A single phenylalanine, set on a loop among aliphatic and charged neighbours, was the only aromatic residue in this site on a bacterial Mur ligase-like protein. The sequence used may represent just one domain of that protein.

Target: MIRRKLKEIEKMAKGFNLAEEYEEIYIEGISTDSRSIKKGQLFITLIGENFNGHNFLEKAIENGAIATLWAKSEPIPPLDFPIIARCRILQLA

Starting minibinder, 67 residues: FLSFPERFESFIIRFYHFYKEEEEKNGLSFEEAFLKFKKENKPSPDIVKAFFNNGELLVLLLDDEFQ

Predicted starting complex, target first:
Amino acid sequence: MIRRKLKEIEKMAKGFNLAEEYEEIYIEGISTDSRSIKKGQLFITLIGENFNGHNFLEKAIENGAIATLWAKSEPIPPLDFPIIARCRILQLA
Amino acid sequence: FLSFPERFESFIIRFYHFYKEEEEKNGLSFEEAFLKFKKENKPSPDIVKAFFNNGELLVLLLDDEFQ
């Protein structure tokens, strides 16, 4: 089972923006699909050519997401909610 | 008919197992394994873009699930 502190997720993602008050929160699982979020999961936003997961944060929160991993390139919503911003992780030629 | 998140989930899990086998058997790096998997599976540009943004992190987290 995927169980990690948000501070650790931020480090693994080489991310930023996580408010200190959220650092000790544990996620219990991940999902890339806002419709199938289970309570306590990290919502990981996907960006494809014709899909942008950032449009579905409200749905993910409604279904029980406790945090999200968010692309740096997207506007960070002004919510009292744990948001880990990240850069693109993989560089391929 | 699968949605984009469902297609990506299928892709990342299949890539995860392929990469772990190739790393163990042939010593391929993460990047080498992805290029080989991409050549063999020919994922859509949408899948490739999503992989570039999140794939390495997701593979690291999937170790918690499968190791």

All complexes described here were modelled, and the outcomes are predictions rather than measurements.

The binder had three helices. The first lay against target Arg35, Leu46 and that phenylalanine, Phe51, and the second reached target Leu90 and Leu92. The third ran from the target's Ile47 loop past Ile44 to Ile2 and Arg4. Each round edited the running best, initially the starting design. Residues below belong to the binder unless assigned to the target.

## Round 1: Phe8 and Glu31

The edits were serine in place of Phe8, which rested on target Leu46 from helix 1, and tyrosine in place of Glu31, which met target Leu92 from helix 2. Predicted binding was greatly reduced. Tyr31 kept its partner, but Ser8 only grazed target Leu46. Losing that hydrophobic cover seemed the likelier cause, although the edits were not separated.

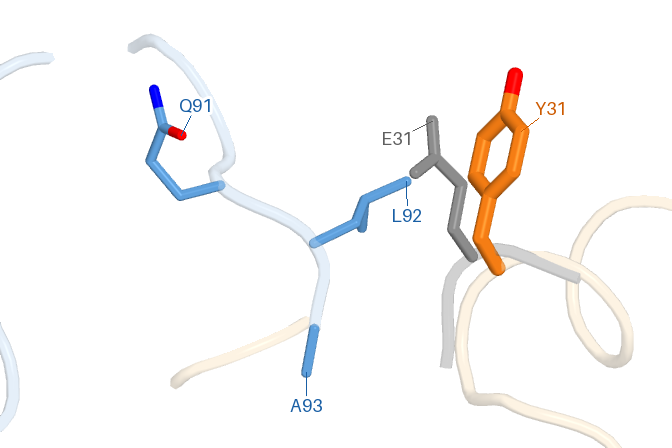
Tyrosine (orange) in place of Glu31 (gray), with target Gln91, Leu92 and Ala93 (blue). Each close-up shows one of several predicted models, with close polar atoms joined by dashes; the discussion ignores those that don't recur across predictions.

## Round 2: Phe51 and Asp64

Helix 3 received tyrosine in place of the binder's own Phe51, which touched target Leu90, and asparagine in place of Asp64, which lay against target Ile2 and formed a salt bridge with target Arg4. The variant came out far behind in the prediction. Neither new residue held a steady contact, and helix 2 lost target Leu90 and Leu92. Removing the charge and adding a hydroxyl beside a leucine could both have contributed.

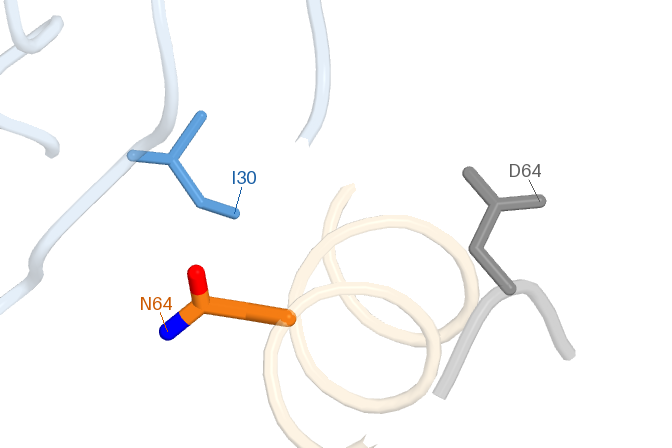
Asparagine in place of Asp64, with target Ile30 and the old binder overlaid on the new pose.

## Round 3: Glu31 and Asp64

Tryptophan went in place of Glu31, beside target Leu92, and glutamate in place of Asp64, the partner of target Ile2 and Arg4. Predicted affinity was lower. Glu64 preserved the salt bridge but left target Ile2, and Trp31 found no lasting partner. Helix 2 again lost its leucine contacts, so keeping the charge was apparently not enough to protect the fit.

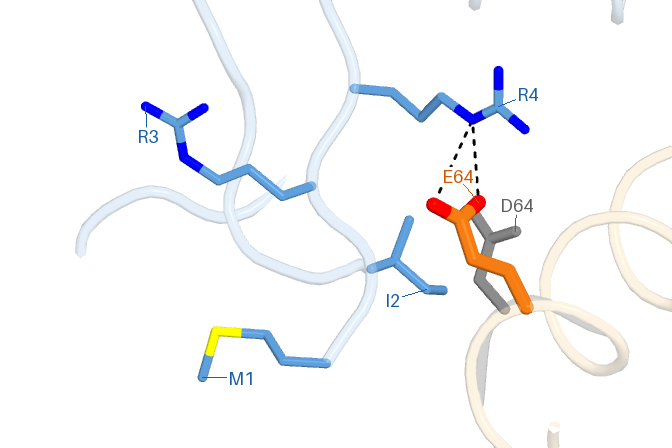
Glutamate in place of Asp64, with target Met1 through Arg4.

## Round 4: Glu56 and Leu61

This round put lysine in place of Glu56, which brushed target Ile89, and arginine in place of Leu61, which sat among target Ile2, Met12 and Ile30. These helix 3 edits were predicted to destabilize the complex severely. Arg61 retained only target Ile30, and Lys56 engaged nothing consistently. A charged guanidinium group probably suited that hydrophobic patch poorly.

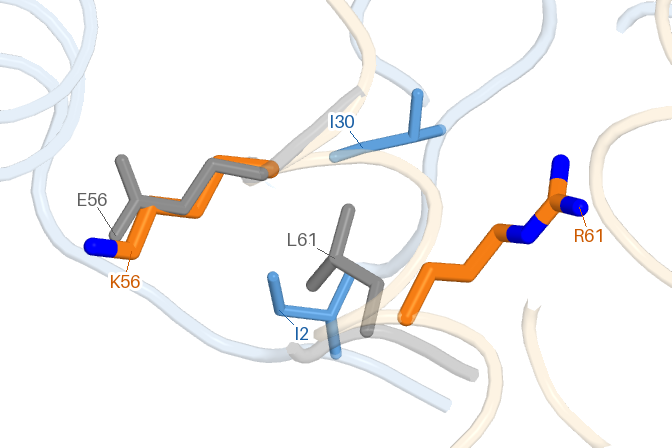
Arginine in place of Leu61 and lysine in place of Glu56, with target Ile2 and Ile30 and the old binder overlaid on the new pose.

## Round 5: Glu6, Lys49 and Leu61

The variant carried serine in place of Glu6, arginine in place of Lys49 and lysine in place of Leu61. Glu6 had paired with target Arg35, Lys49 had lain along target Ile47 and Gly48, and Leu61 had occupied the hydrophobic patch. It was expected to be a weaker binder. Ser6 and Arg49 disengaged. Lys61 kept target Ile2 and Ile30, hydrogen-bonding to the latter's backbone, but missed target Met12, so its methylenes seemed only a partial substitute for leucine.

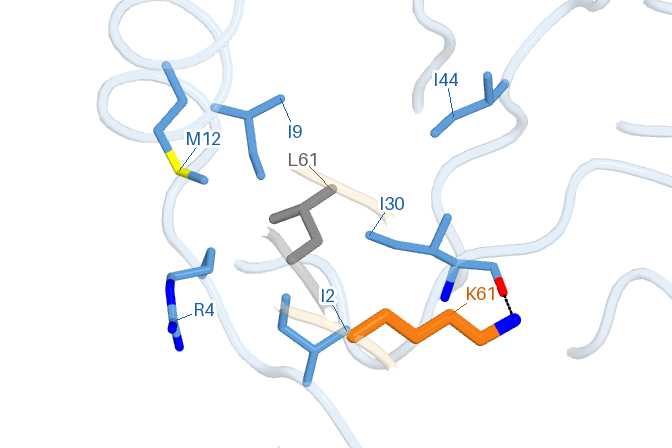
Lysine in place of Leu61, with target Ile2, Ile9, Met12 and Ile30.

## Round 6: Ser3 and Asn54

Aspartate was tried in place of Ser3, a loop residue hydrogen-bonded to target Arg35, with isoleucine in place of Asn54. That helix 3 asparagine touched target Ile44 and hydrogen-bonded to the target's Arg86 and Thr45 backbone. Predicted binding was essentially unchanged, and neither edit was kept. Asp3 gained a salt bridge to target Arg35 but approached the like charge of target Asp33, while Ile54 leaned on target Ile44 and Arg86 without the hydrogen bonds. Gains and losses may have cancelled.

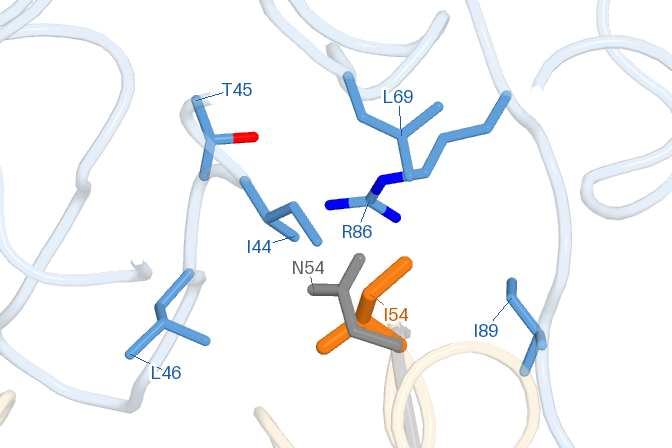
Isoleucine in place of Asn54, with target Ile44, Thr45 and Arg86.

## Round 7: Ala50 and Asn53

Next came isoleucine in place of Ala50, whose backbone bonded to that of target Ile47, and tyrosine in place of Asn53, which lightly touched target Ile47, Arg86, Arg88 and Ile89. Predicted affinity was much lower. The binder could not be placed reliably, so contacts offered no explanation. Two larger side chains may have crowded this close approach of helix 3.

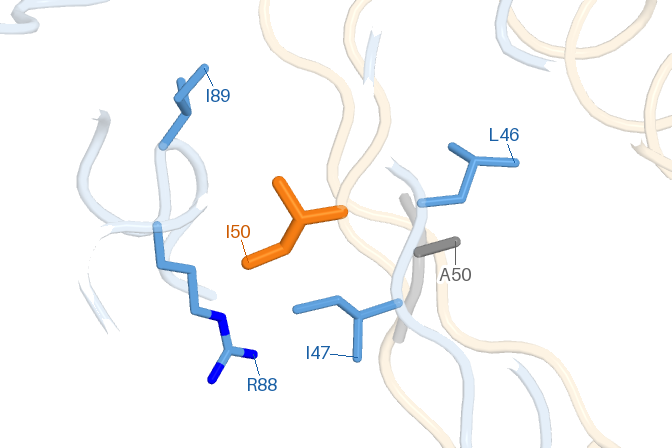
Isoleucine in place of Ala50, overlaid on the earlier pose, with target Leu46, Ile47, Arg88 and Ile89.

## Round 8: Phe4, Phe8 and Asn53

The edits were methionine in place of Phe4 and histidine in place of both Phe8 and the lightly engaged Asn53. Both phenylalanines had covered target Leu46, with Phe4 also meeting target Gly48 and Phe51. The result was expected to be a far weaker binder. Its pose was uncertain, and erosion of the hydrophobic face of helix 1 was only a plausible explanation.

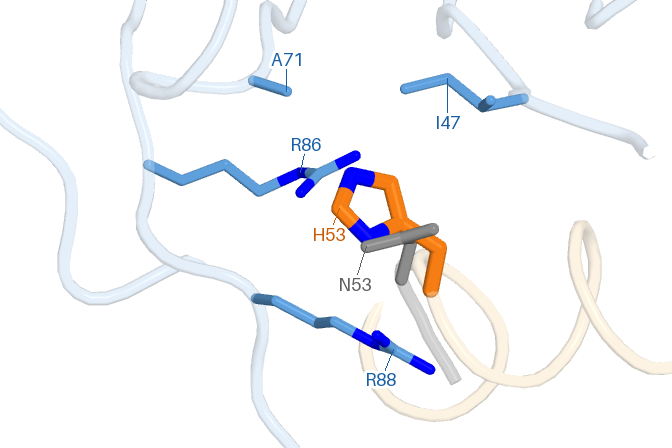
Histidine in place of Asn53, with target Ile47, Ala71, Arg86 and Arg88.

## Round 9: Phe8, Leu58 and Leu61

Tryptophan in place of Phe8, over target Leu46, accompanied valine in place of Leu58, which skimmed target Ile30 and Ile44, and glutamine in place of Leu61 in the hydrophobic patch. Predicted binding was sharply reduced. Trp8 added target Thr32, Val58 met target Ile30, and Gln61 lay against target Gly29 and Ile30, bonding to the latter's backbone. Position 61 had lost target Ile2 and Met12, however, which perhaps outweighed those gains.

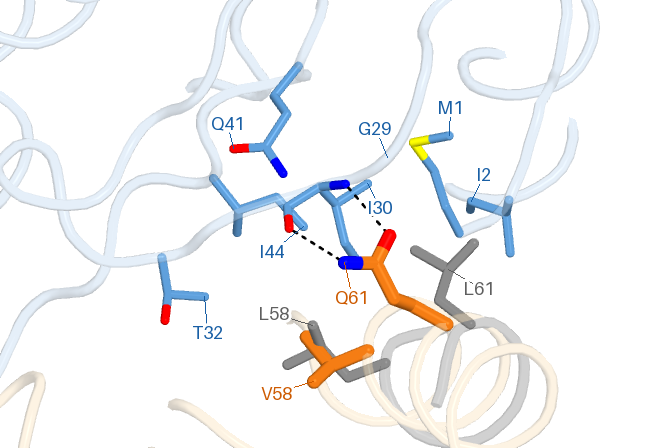
Glutamine in place of Leu61 and valine in place of Leu58, with target Ile2, Gly29, Ile30 and Ile44 and the old binder overlaid on the new pose.

## Round 10: Glu31, Asn54 and Leu57

This variant had glycine in place of Glu31, serine in place of Asn54 and alanine in place of Leu57. On the target, Glu31 had touched Leu92; Asn54 had engaged Ile44, Thr45 and Arg86; and Leu57 had covered Met12, Ala13 and Leu69. It fell far behind in the prediction, and no dependable pose emerged. Smaller side chains might have left the interface underfilled, and glycine could have loosened helix 2.

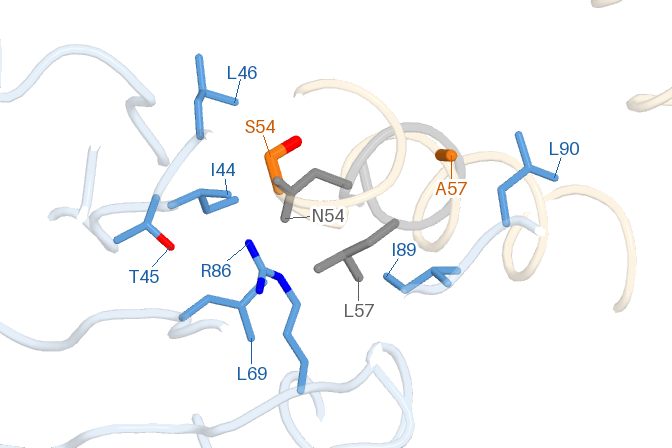
Serine in place of Asn54 and alanine in place of Leu57, overlaid on the earlier pose, with target Ile44, Thr45, Leu69 and Arg86.

## Round 11: Leu35, Phe52 and Val59

Glutamate in place of Leu35 and phenylalanine in place of Val59 altered positions without steady target contacts. With them came methionine in place of Phe52, which lay against target Arg88, Leu90 and Leu92 and shared a backbone hydrogen bond with that Leu90. The combination was predicted to destabilize the complex greatly. Met52 kept only its packing against target Leu90, and Ala50 lost its backbone bond too. A flexible methionine may have seated helix 3 poorly, though the other edits, still without partners, could have disturbed the fold.

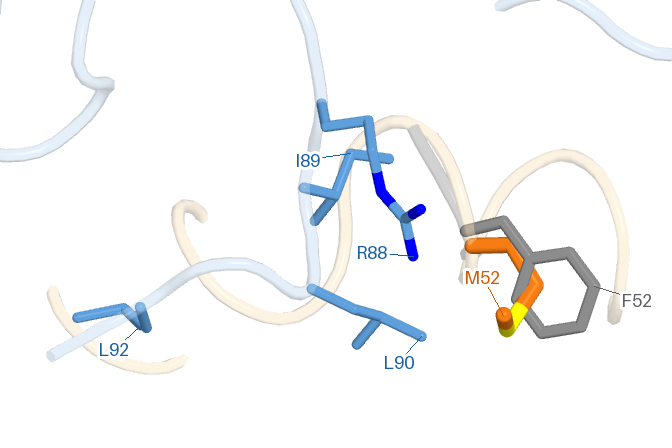
Methionine in place of Phe52, with target Arg88, Ile89, Leu90 and Leu92.

## Round 12: Ser3, Phe8 and Lys49

Threonine went in place of Ser3, the partner of target Arg35; leucine in place of Phe8, on target Leu46; and valine in place of Lys49, along target Ile47 and Gly48. Predicted affinity was far lower. The pose was too uncertain to interpret, although valine's modest helix propensity might have played a part. The starting design remained the running best.

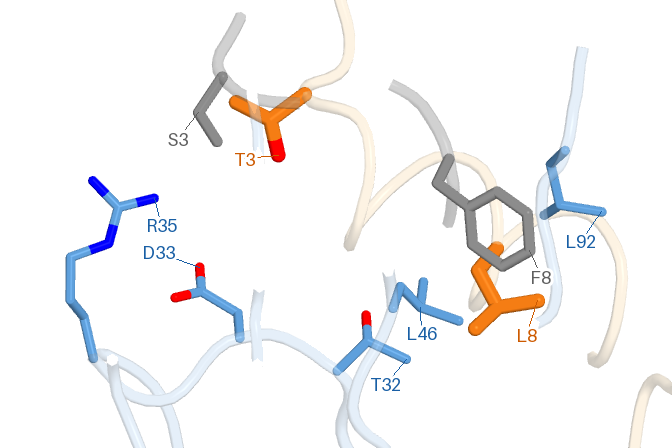
Leucine in place of Phe8 and threonine in place of Ser3, with target Asp33, Arg35 and Leu46.

## Round 13: Asn53, Asn54 and Leu57

Helix 3 received glutamine in place of Asn53 and valine in place of both Asn54 and Leu57. Asn53 had made only glancing contacts, Asn54 had engaged target Ile44, Thr45 and Arg86, and Leu57 had covered target Met12, Ala13 and Leu69. Predicted binding was improved, and all three edits entered the running best.

Gln53 stayed loosely engaged, Val54 rested on target Ile44 and Arg86, and Val57 kept target Met12 and Ala13. Leu58 settled onto target Ile44, while Ala50 lost its backbone bond. Compact nonpolar side chains probably suited this largely aliphatic surface, but no edit could be credited alone.

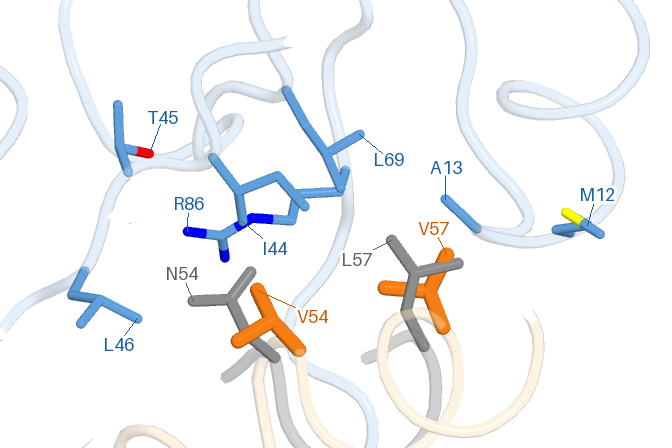
Valine in place of both Asn54 and Leu57, with target Met12, Ala13, Ile44 and Arg86.

## Round 14: Phe30 and Leu60

Leucine was put in place of Phe30, which now had no persistent target contact, and arginine in place of Leu60, which touched target Met12. Predicted affinity stayed about level, and the edits were not carried forward. Leu30 remained disengaged, and Arg60 still met the methionine, presumably through its aliphatic stem.

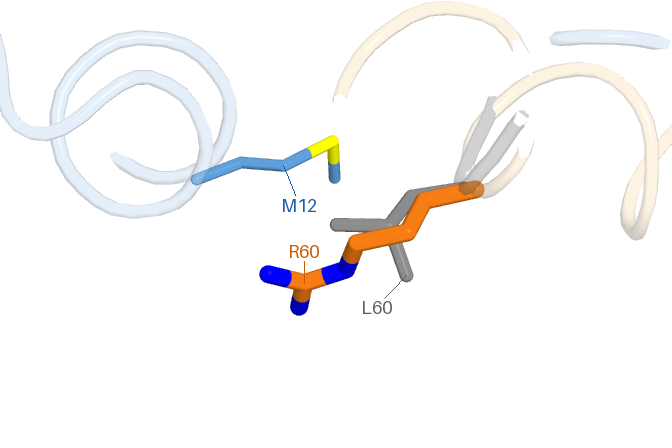
Arginine in place of Leu60, with target Met12.

## Round 15: Glu6 and Asp64

The edits were tryptophan in place of Glu6, which paired with target Arg35 near target Asp33, and glutamate in place of Asp64, which engaged the target's Met1 backbone, Ile2 and Arg4. A much weaker binder was expected. Trp6 made no stable contact, while Glu64 held target Arg4 alone. The missing salt bridge at position 6 and the longer acid's failure to meet target Ile2, as in round 3, were both plausible costs.

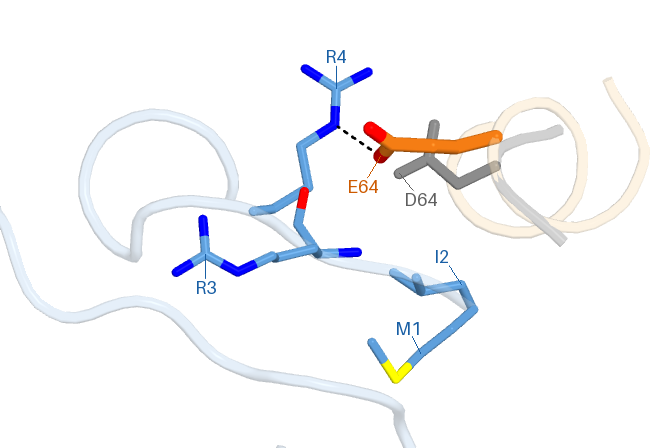
Glutamate in place of Asp64, with target Met1, Ile2, Arg3 and Arg4.

## Round 16: Phe4 and Ala50

Serine in place of Phe4, which spanned target Leu46, Ile47, Gly48 and Phe51, came with phenylalanine in place of Ala50, which now just brushed target Leu46 and Ile47. The pair came out behind in the prediction. Ser4 lost contact, and Phe50 took over the old ring's partners except target Phe51. Helix 3 also shed contacts at Val57, Leu58 and Asp64, suggesting that the relocated ring disturbed its seating.

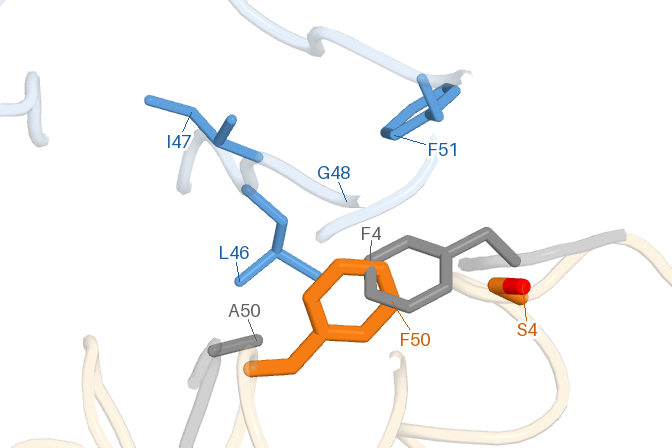
Phenylalanine in place of Ala50 and serine in place of Phe4, with target Leu46, Ile47, Gly48 and Phe51.

## Round 17: Phe34 and Phe52

Valine went in place of Phe34, by now without a steady target partner, and leucine in place of Phe52, which held only a backbone bond to target Ile89. The edits were predicted to stabilize the complex, and both were kept. Val34 reached target Leu92, while Leu52 nestled against target Leu90 and Leu92 and restored the backbone bond to that Leu90. Ala50 and Gln53 both bonded to the backbone of target Ile47. Together, the smaller aliphatic side chains may have allowed a closer fit.

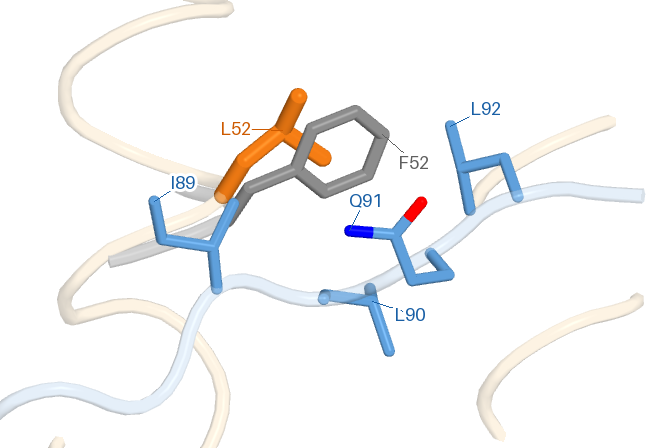
Leucine in place of Phe52, with target Ile89 through Leu92.

## The resulting design

The round 17 design was the best overall, with predicted affinity far higher than at the start. It carried Gln53, Val54 and Val57 from round 13, together with Val34 and Leu52.

Final sequence: FLSFPERFESFIIRFYHFYKEEEEKNGLSFEEAVLKFKKENKPSPDIVKAFLQVGEVLVLLLDDEFQ

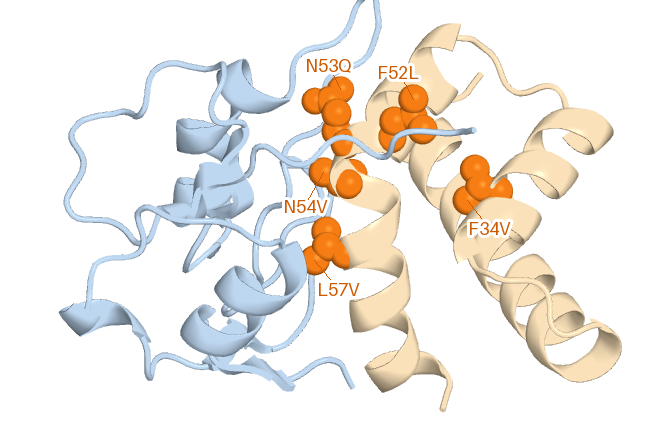
The final complex, with the target pale blue, the binder pale orange and side chains that differ from the start as orange spheres.

## What the predictions favored

The predictions favored an aliphatic face on helix 3: leucine at 52 against target Leu90 and Leu92, supported by valine at 34 on helix 2; valine at 54 and leucine at 58 over target Ile44; valine at 57 on target Met12 and Ala13; and leucine at 61 among target Ile2, Ile9, Met12 and Ile30. A small Ala50 and a polar Gln53 accompanied hydrogen bonding to the target's Ile47 backbone. The best design also kept Phe4 and Phe8 over target Leu46, with Glu6 and Asp64 answering target Arg35 and Arg4.

The predictions disfavored variants with polar or charged residues at 61, bulk at 50, methionine at 52, or replacements for Phe4, Phe8, Glu6 or Asp64, even the conservative glutamate at 64. Because every round combined edits, these preferences remain inferences about individual positions.